User: The target is an HTH hxlR-type domain-containing protein.

Target sequence: MTECVPSHTPLEETGFGYTLSLINGKYKMIIMYWLYEKNVMRFNEMQRCIGNISFRTLSNTLKELERDKLIIRKEYPQIPPKVEYRLSERGQSLIPLLDMMCDWGERNMNS

Starting minibinder: SDEAERILDAHIEAMSKLAESGSPEGKREAFAVMWAAVVHIADVGEKNPELGKRLMRRMMDAMKEVDRKQRES

All structures and binding effects here are computed, not measured.

The first mutant changes two residues in the binder's second helix: Val33, which rests against target Tyr18, and Val39, which grazes target Asp68. How would Val33→Ile with Val39→Ala change engagement?

Advisor: It weakens predicted engagement, and no reliable bound structure emerges. Isoleucine may crowd target Tyr18, or alanine may leave a gap, but the two effects can't be separated.

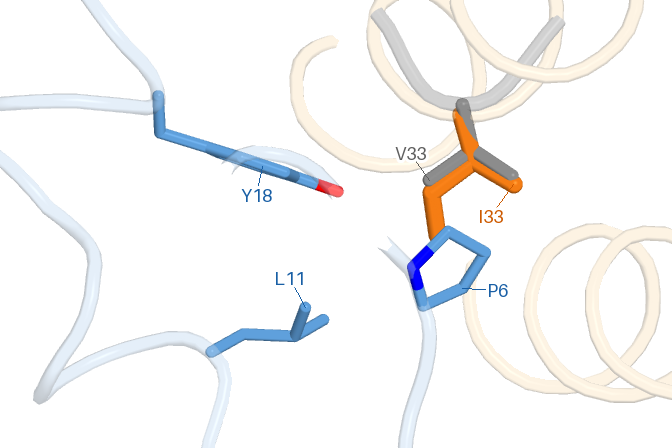
Val33→Ile beside target Pro6, Leu11 and Tyr18, with the old side chain gray, the new orange and target residues blue. Each close-up shows one of several predicted models, with close polar atoms joined by dashes; the text follows the consensus of the predictions, so the two can differ.

User: Binder Met59, in the third helix, lies against target Leu97. Which way does Met59→Val shift affinity?

Advisor: Downward; predicted affinity drops, and the binder's placement becomes uncertain. Short, branched valine probably can't reach the leucine as methionine does, and it suits helices less well.

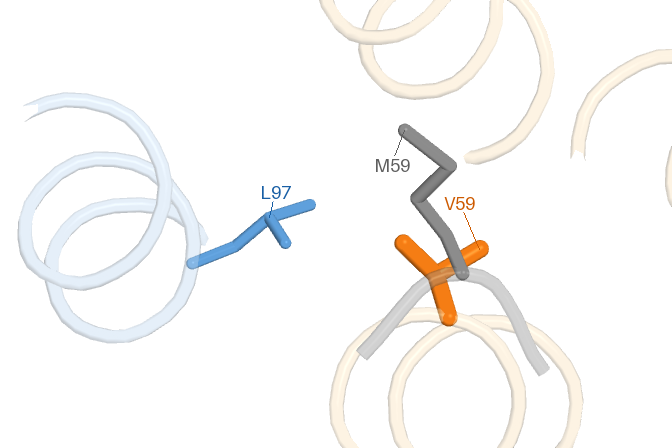
Met59→Val with target Leu97.

User: In the same helix, Met56 touches target Leu94. Good or bad for binding: Met56→Ala?

Advisor: Neither, by prediction. Alanine only brushes target Leu97. Binder Lys27 also loses its hydrogen bond to the backbone of target Asn108, and binder Trp35 loses target Leu70, so these contacts seem dispensable. The starting design stays.

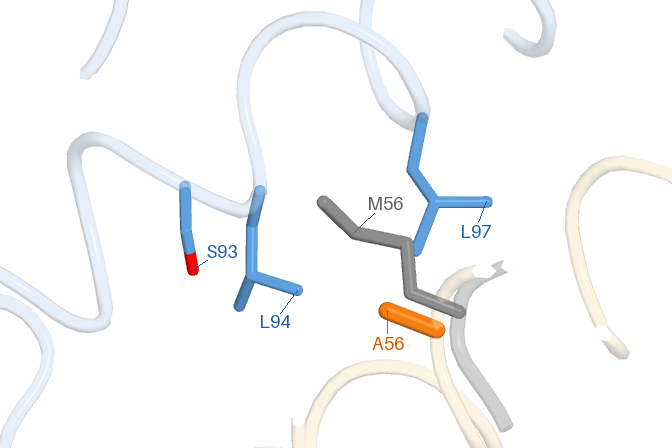
Met56→Ala near target Ser93, Leu94 and Leu97.

User: Phe31, in the binder's second helix, nestles among target Met29, Met101, Trp104 and Met109. Does Phe31→Met leave binding unchanged?

Advisor: Yes, predicted binding is about the same. Methionine keeps only target Met29 and Trp104, and binder Lys27's hydrogen bond disappears. A flexible hydrophobic chain apparently fills enough of this greasy site, but Phe31 stays.

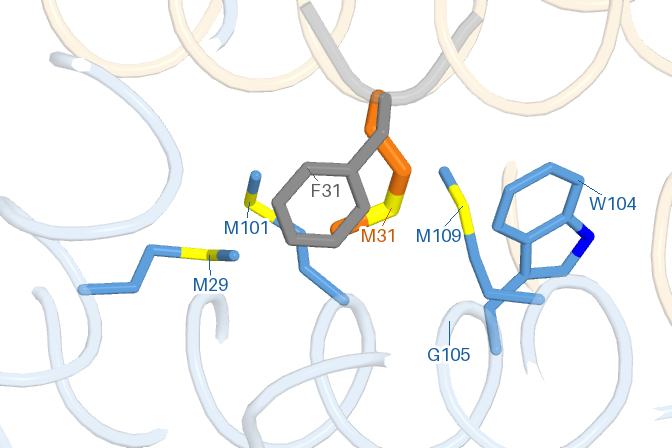
Phe31→Met among target Met29, Met101, Trp104, Gly105 and Met109.

User: Binder Lys27 itself lies along target Trp104 and Asn108, besides making that hydrogen bond. How would Lys27→Gln change the interaction?

Advisor: It is predicted to weaken it, leaving no trustworthy pose. Since other mutants lose the hydrogen bond harmlessly, lysine's long chain or positive charge beside the tryptophan ring may be what matters.

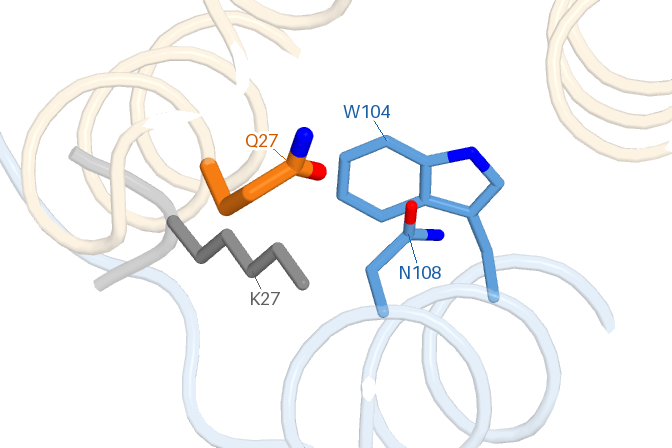
Lys27→Gln with target Trp104 and Asn108.

User: Ala19, in the binder's first helix, also meets target Trp104. Evaluate Ala19→Val against the best design so far.

Advisor: It probably outperforms it and becomes the best design so far. Valine touches the same tryptophan, and its extra methyl groups plausibly cover the ring more fully.

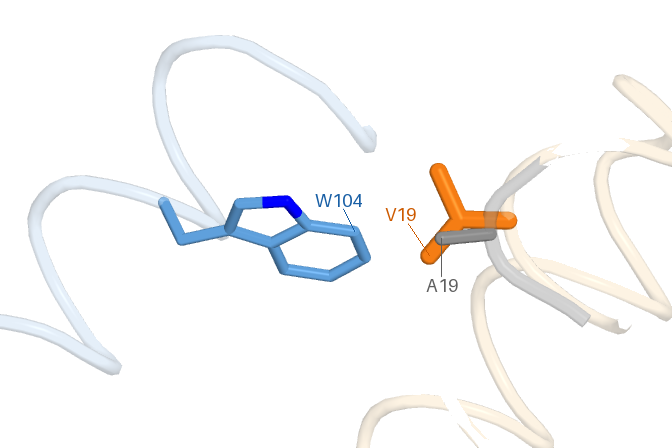
Ala19→Val with target Trp104.

User: Ala42, in the binder's second helix, hydrogen-bonds through its backbone to target Arg90. How would Ala42→Phe change engagement?

Advisor: It greatly weakens predicted engagement, with no dependable docking. A backbone contact implies a close approach, which probably leaves no room for a ring.

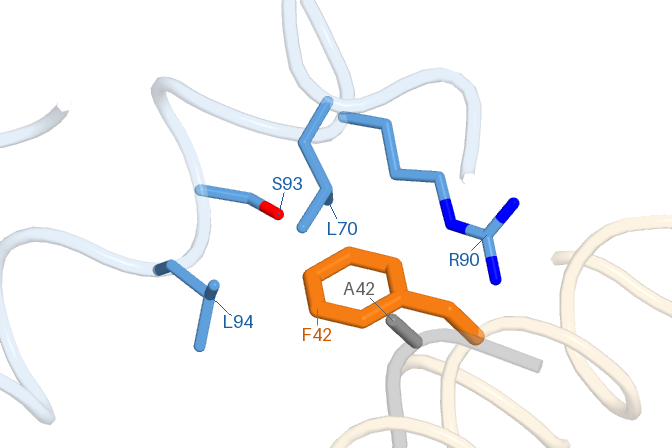
Ala42→Phe near target Leu70, Arg90, Ser93 and Leu94.

User: Predict the affinity shift for Val19→Met with Ala42→Tyr, changing the binder residues beside target Trp104 and Arg90, respectively.

Advisor: Sharply downward in the prediction, again without a settled pose. Tyrosine may crowd the site as phenylalanine seems to, though the methionine's share is unknown.

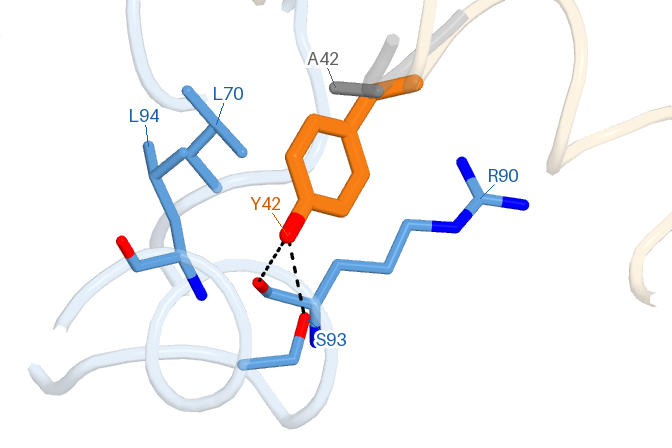
Ala42→Tyr near target Leu70, Arg90, Ser93 and Leu94.

User: Binder Asp43, in the second helix, forms a salt bridge with target Arg90, while Asn48, in the following loop, has no lasting target contact. Good or bad: Asp43→Ser with Asn48→Asp?

Advisor: Good, with a large predicted gain, and both mutations enter the best design so far. Neither new residue holds onto the target. Elsewhere, binder Trp35 gains target Met101, binder Met56 gains target Pro96, and binder Gly45's backbone hydrogen-bonds to target Arg90. The binder may settle more snugly once the arginine is released, but neither mutation can be credited alone.

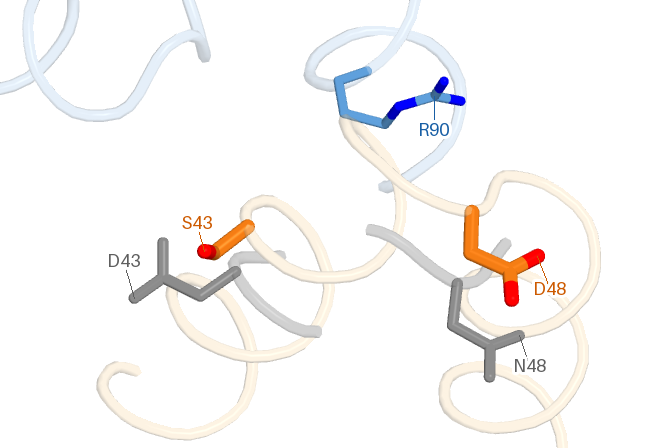
Asp43→Ser and Asn48→Asp with target Arg90.

User: In the binder's third helix, Met63 contacts target Met100, Met101 and Trp104, and Lys64 leans on target Met100. Does Met63→Glu with Lys64→Gln leave binding unchanged?

Advisor: No, predicted binding falls steeply, and the complex is no longer modelled convincingly. Burying glutamate's charge in a hydrophobic patch is the likely cost, though glutamine may contribute.

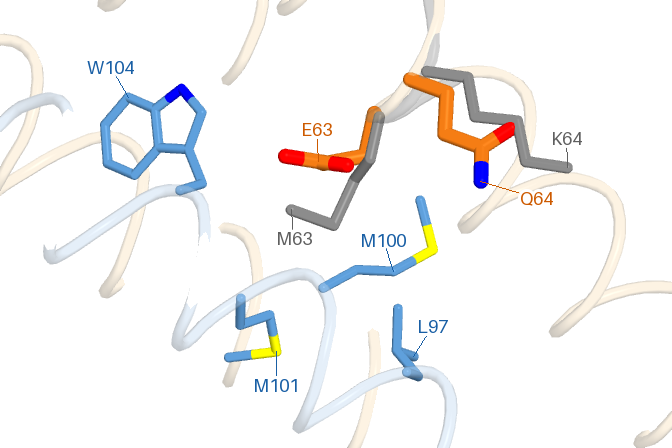
Met63→Glu and Lys64→Gln, laid onto the earlier design's pose, with target Leu97, Met100, Met101 and Trp104.

User: Glu29, in the binder's second helix, started against target Tyr18 but now has no stable contact. How would Glu29→Leu change the interaction?

Advisor: It is predicted to strengthen it, so Leu29 joins the best design so far. Leucine just skims target Tyr18, too lightly to explain much. It may suit this nonpolar edge better than a charge does, or steady the helix.

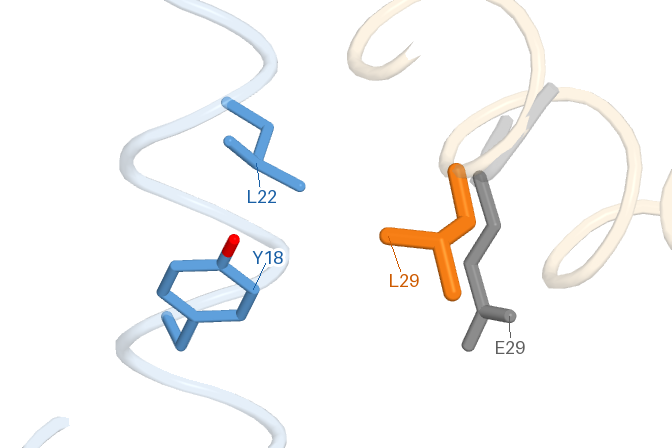
Glu29→Leu near target Tyr18 and Leu22.

User: Ser16, in the binder's first helix, makes no regular target contact. How does Ser16→Arg compare with the best design so far?

Advisor: It probably matches it and isn't kept. Arginine doesn't engage the target either, which may explain the tie, although binder Glu46 loses its salt bridge to target Arg90 and binder Met63 loses target Trp104.

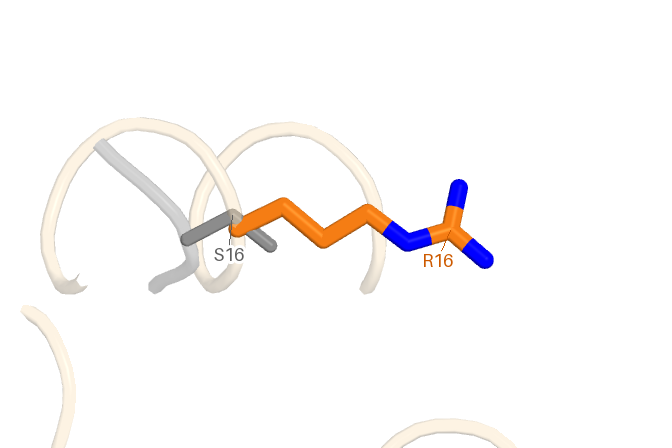
Ser16→Arg, with no target residue close enough to be drawn.

User: Asp67, in the binder's third helix, forms a salt bridge with target Arg107. How would Asp67→Asn change engagement?

Advisor: It weakens predicted engagement. Asparagine only grazes target Met100, Trp104 and Arg107. Binder Ala30 gains target Trp104, while binder Trp35 loses target Met101. Since the side chain's size barely changes, the missing negative charge is the likely cause.

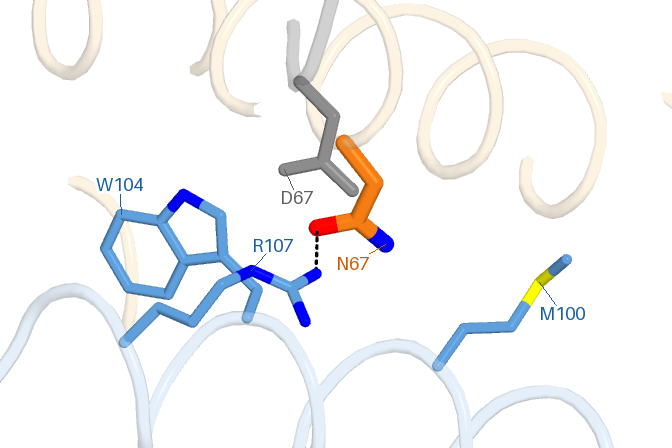
Asp67→Asn with target Met100, Trp104 and Arg107.

User: Binder Val38, in the second helix, sits against target Leu97, Leu98 and Met101. Gln70, in the third, hydrogen-bonds to target Trp104 and Asn108. Which way does Val38→Phe with Gln70→Arg move affinity?

Advisor: Far downward, by prediction, with no credible bound arrangement. Phenylalanine may overfill valine's pocket, and arginine may disrupt the hydrogen bonds or repel target Arg107. Either could be responsible.

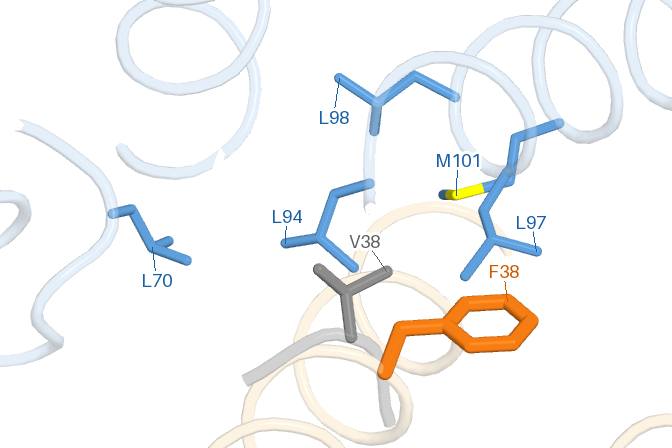
Val38→Phe among target Leu70, Leu94, Leu97, Leu98 and Met101.

User: Glu46, late in the binder's second helix, lies against target Arg90 in a salt bridge. Good or bad for binding: Glu46→Asp?

Advisor: Neither, in the predictions, so Glu46 stays. Aspartate pairs with target Lys69 instead, and binder Met63 loses target Trp104. With two basic residues nearby, either acid can apparently find a partner.

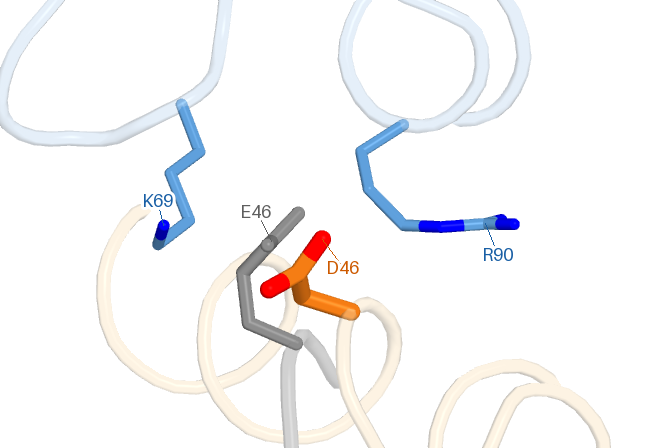
Glu46→Asp with target Lys69 and Arg90.

User: Binder Met63 still touches target Met100, Met101 and Trp104, and Lys64 touches target Met100. Does Met63→Ile with Lys64→Tyr leave binding unchanged?

Advisor: Yes, predicted binding is roughly unchanged, and neither is adopted. Isoleucine keeps target Met100 and Trp104, while tyrosine brushes target Met100. Binder Glu46 sits less closely against target Arg90, and binder Met56 loses target Ser93 and Pro96. Set beside the glutamate mutant, this suggests position 63 needs hydrophobic character more than methionine specifically.

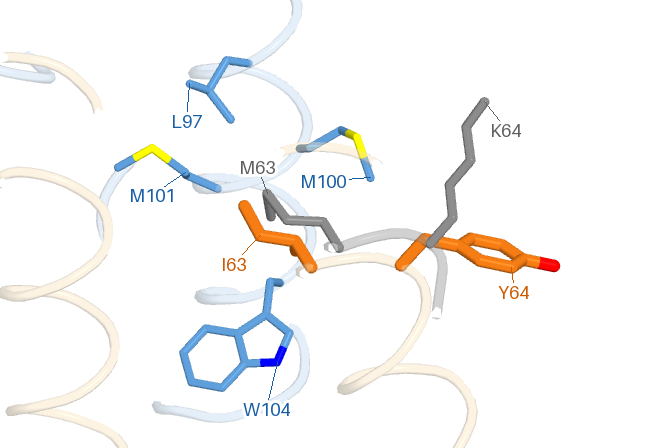
Met63→Ile and Lys64→Tyr with target Leu97, Met100, Met101 and Trp104.

User: Binder Met56 now spans target Ser93, Leu94, Pro96 and Leu97. How would Met56→Ala change the interaction in this setting?

Advisor: It likely wouldn't change it, and Met56 stays. Alanine retains only a faint touch on target Leu94. As before, methionine's contacts seem to add little.

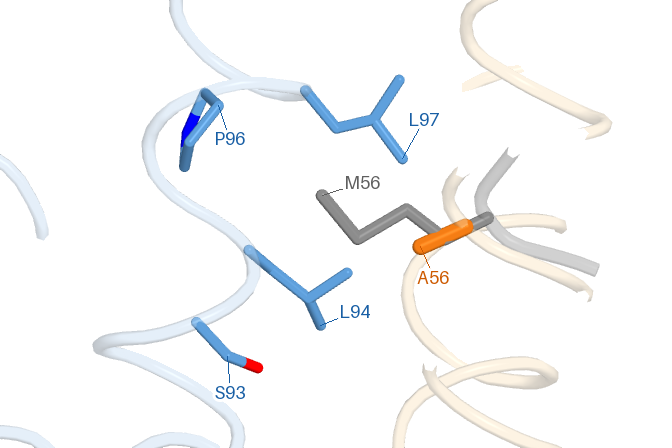
Met56→Ala near target Ser93, Leu94, Pro96 and Leu97.

User: Binder Glu46 still pairs with target Arg90. Evaluate Glu46→Trp against the best design so far.

Advisor: It probably underperforms it by a wide margin. Tryptophan rests on target Lys69 without a salt bridge. Binder Phe31 and Trp35 gain target Gly105 and Gly25, respectively, while binder Val39 and Met60 lose target Asp68 and Pro96. The bulky, uncharged ring may displace the binder, whereas aspartate stays small and acidic.

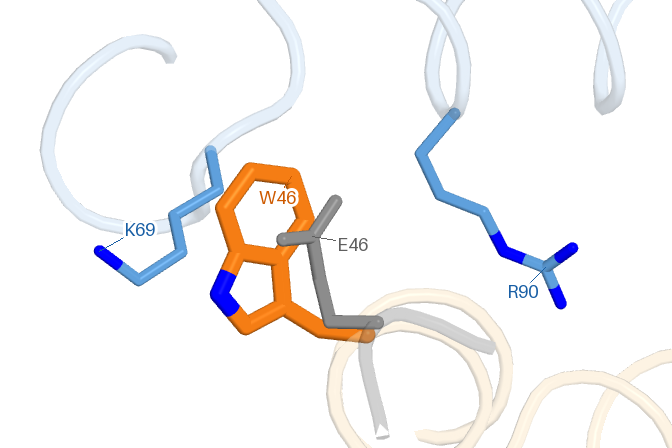
Glu46→Trp with target Lys69 and Arg90.

User: Which design is best overall?

Advisor: The one carrying Ala19→Val, Glu29→Leu, Asp43→Ser and Asn48→Asp. It is predicted to bind far better than the starting design, with a confidently modelled interface.

Final sequence: SDEAERILDAHIEAMSKLVESGSPEGKRLAFAVMWAAVVHIASVGEKDPELGKRLMRRMMDAMKEVDRKQRES

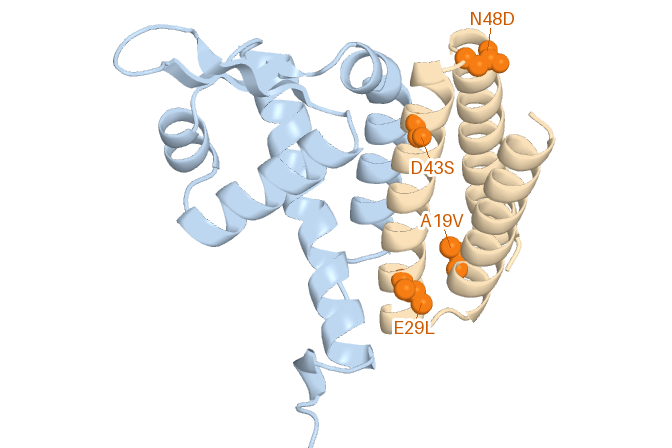
The final complex, with the target pale blue, the binder pale orange and side chains that differ from the start as orange spheres.

User: What does this target want from a binder?

Advisor: The predictions favor hydrophobic cover for the target helix bearing Leu97, Met100, Met101 and Trp104. Binder Phe31, Met34, Trp35, Val38, Met59, Met60 and Met63 supply it, although 34, 35 and 60 are untested. Positions 31 and 63 accept another hydrophobic residue, 59 prefers methionine to valine, and 56 can shrink to alanine.

Around target Trp104, the predictions favor binder Val19 and Lys27, with Gln70 providing hydrogen bonds. They also favor binder acids at 67, facing target Arg107, and at 46, facing target Arg90 or Lys69. Not every salt bridge is needed, since the Ser43 and Asp48 pair improves predicted binding while giving one up. Leucine suits binder position 29, near target Tyr18.

Keep binder position 42 small, and avoid tryptophan at 46 or asparagine at 67. A charge at 63 and a ring at 38 also look risky, though each appears only alongside another mutation.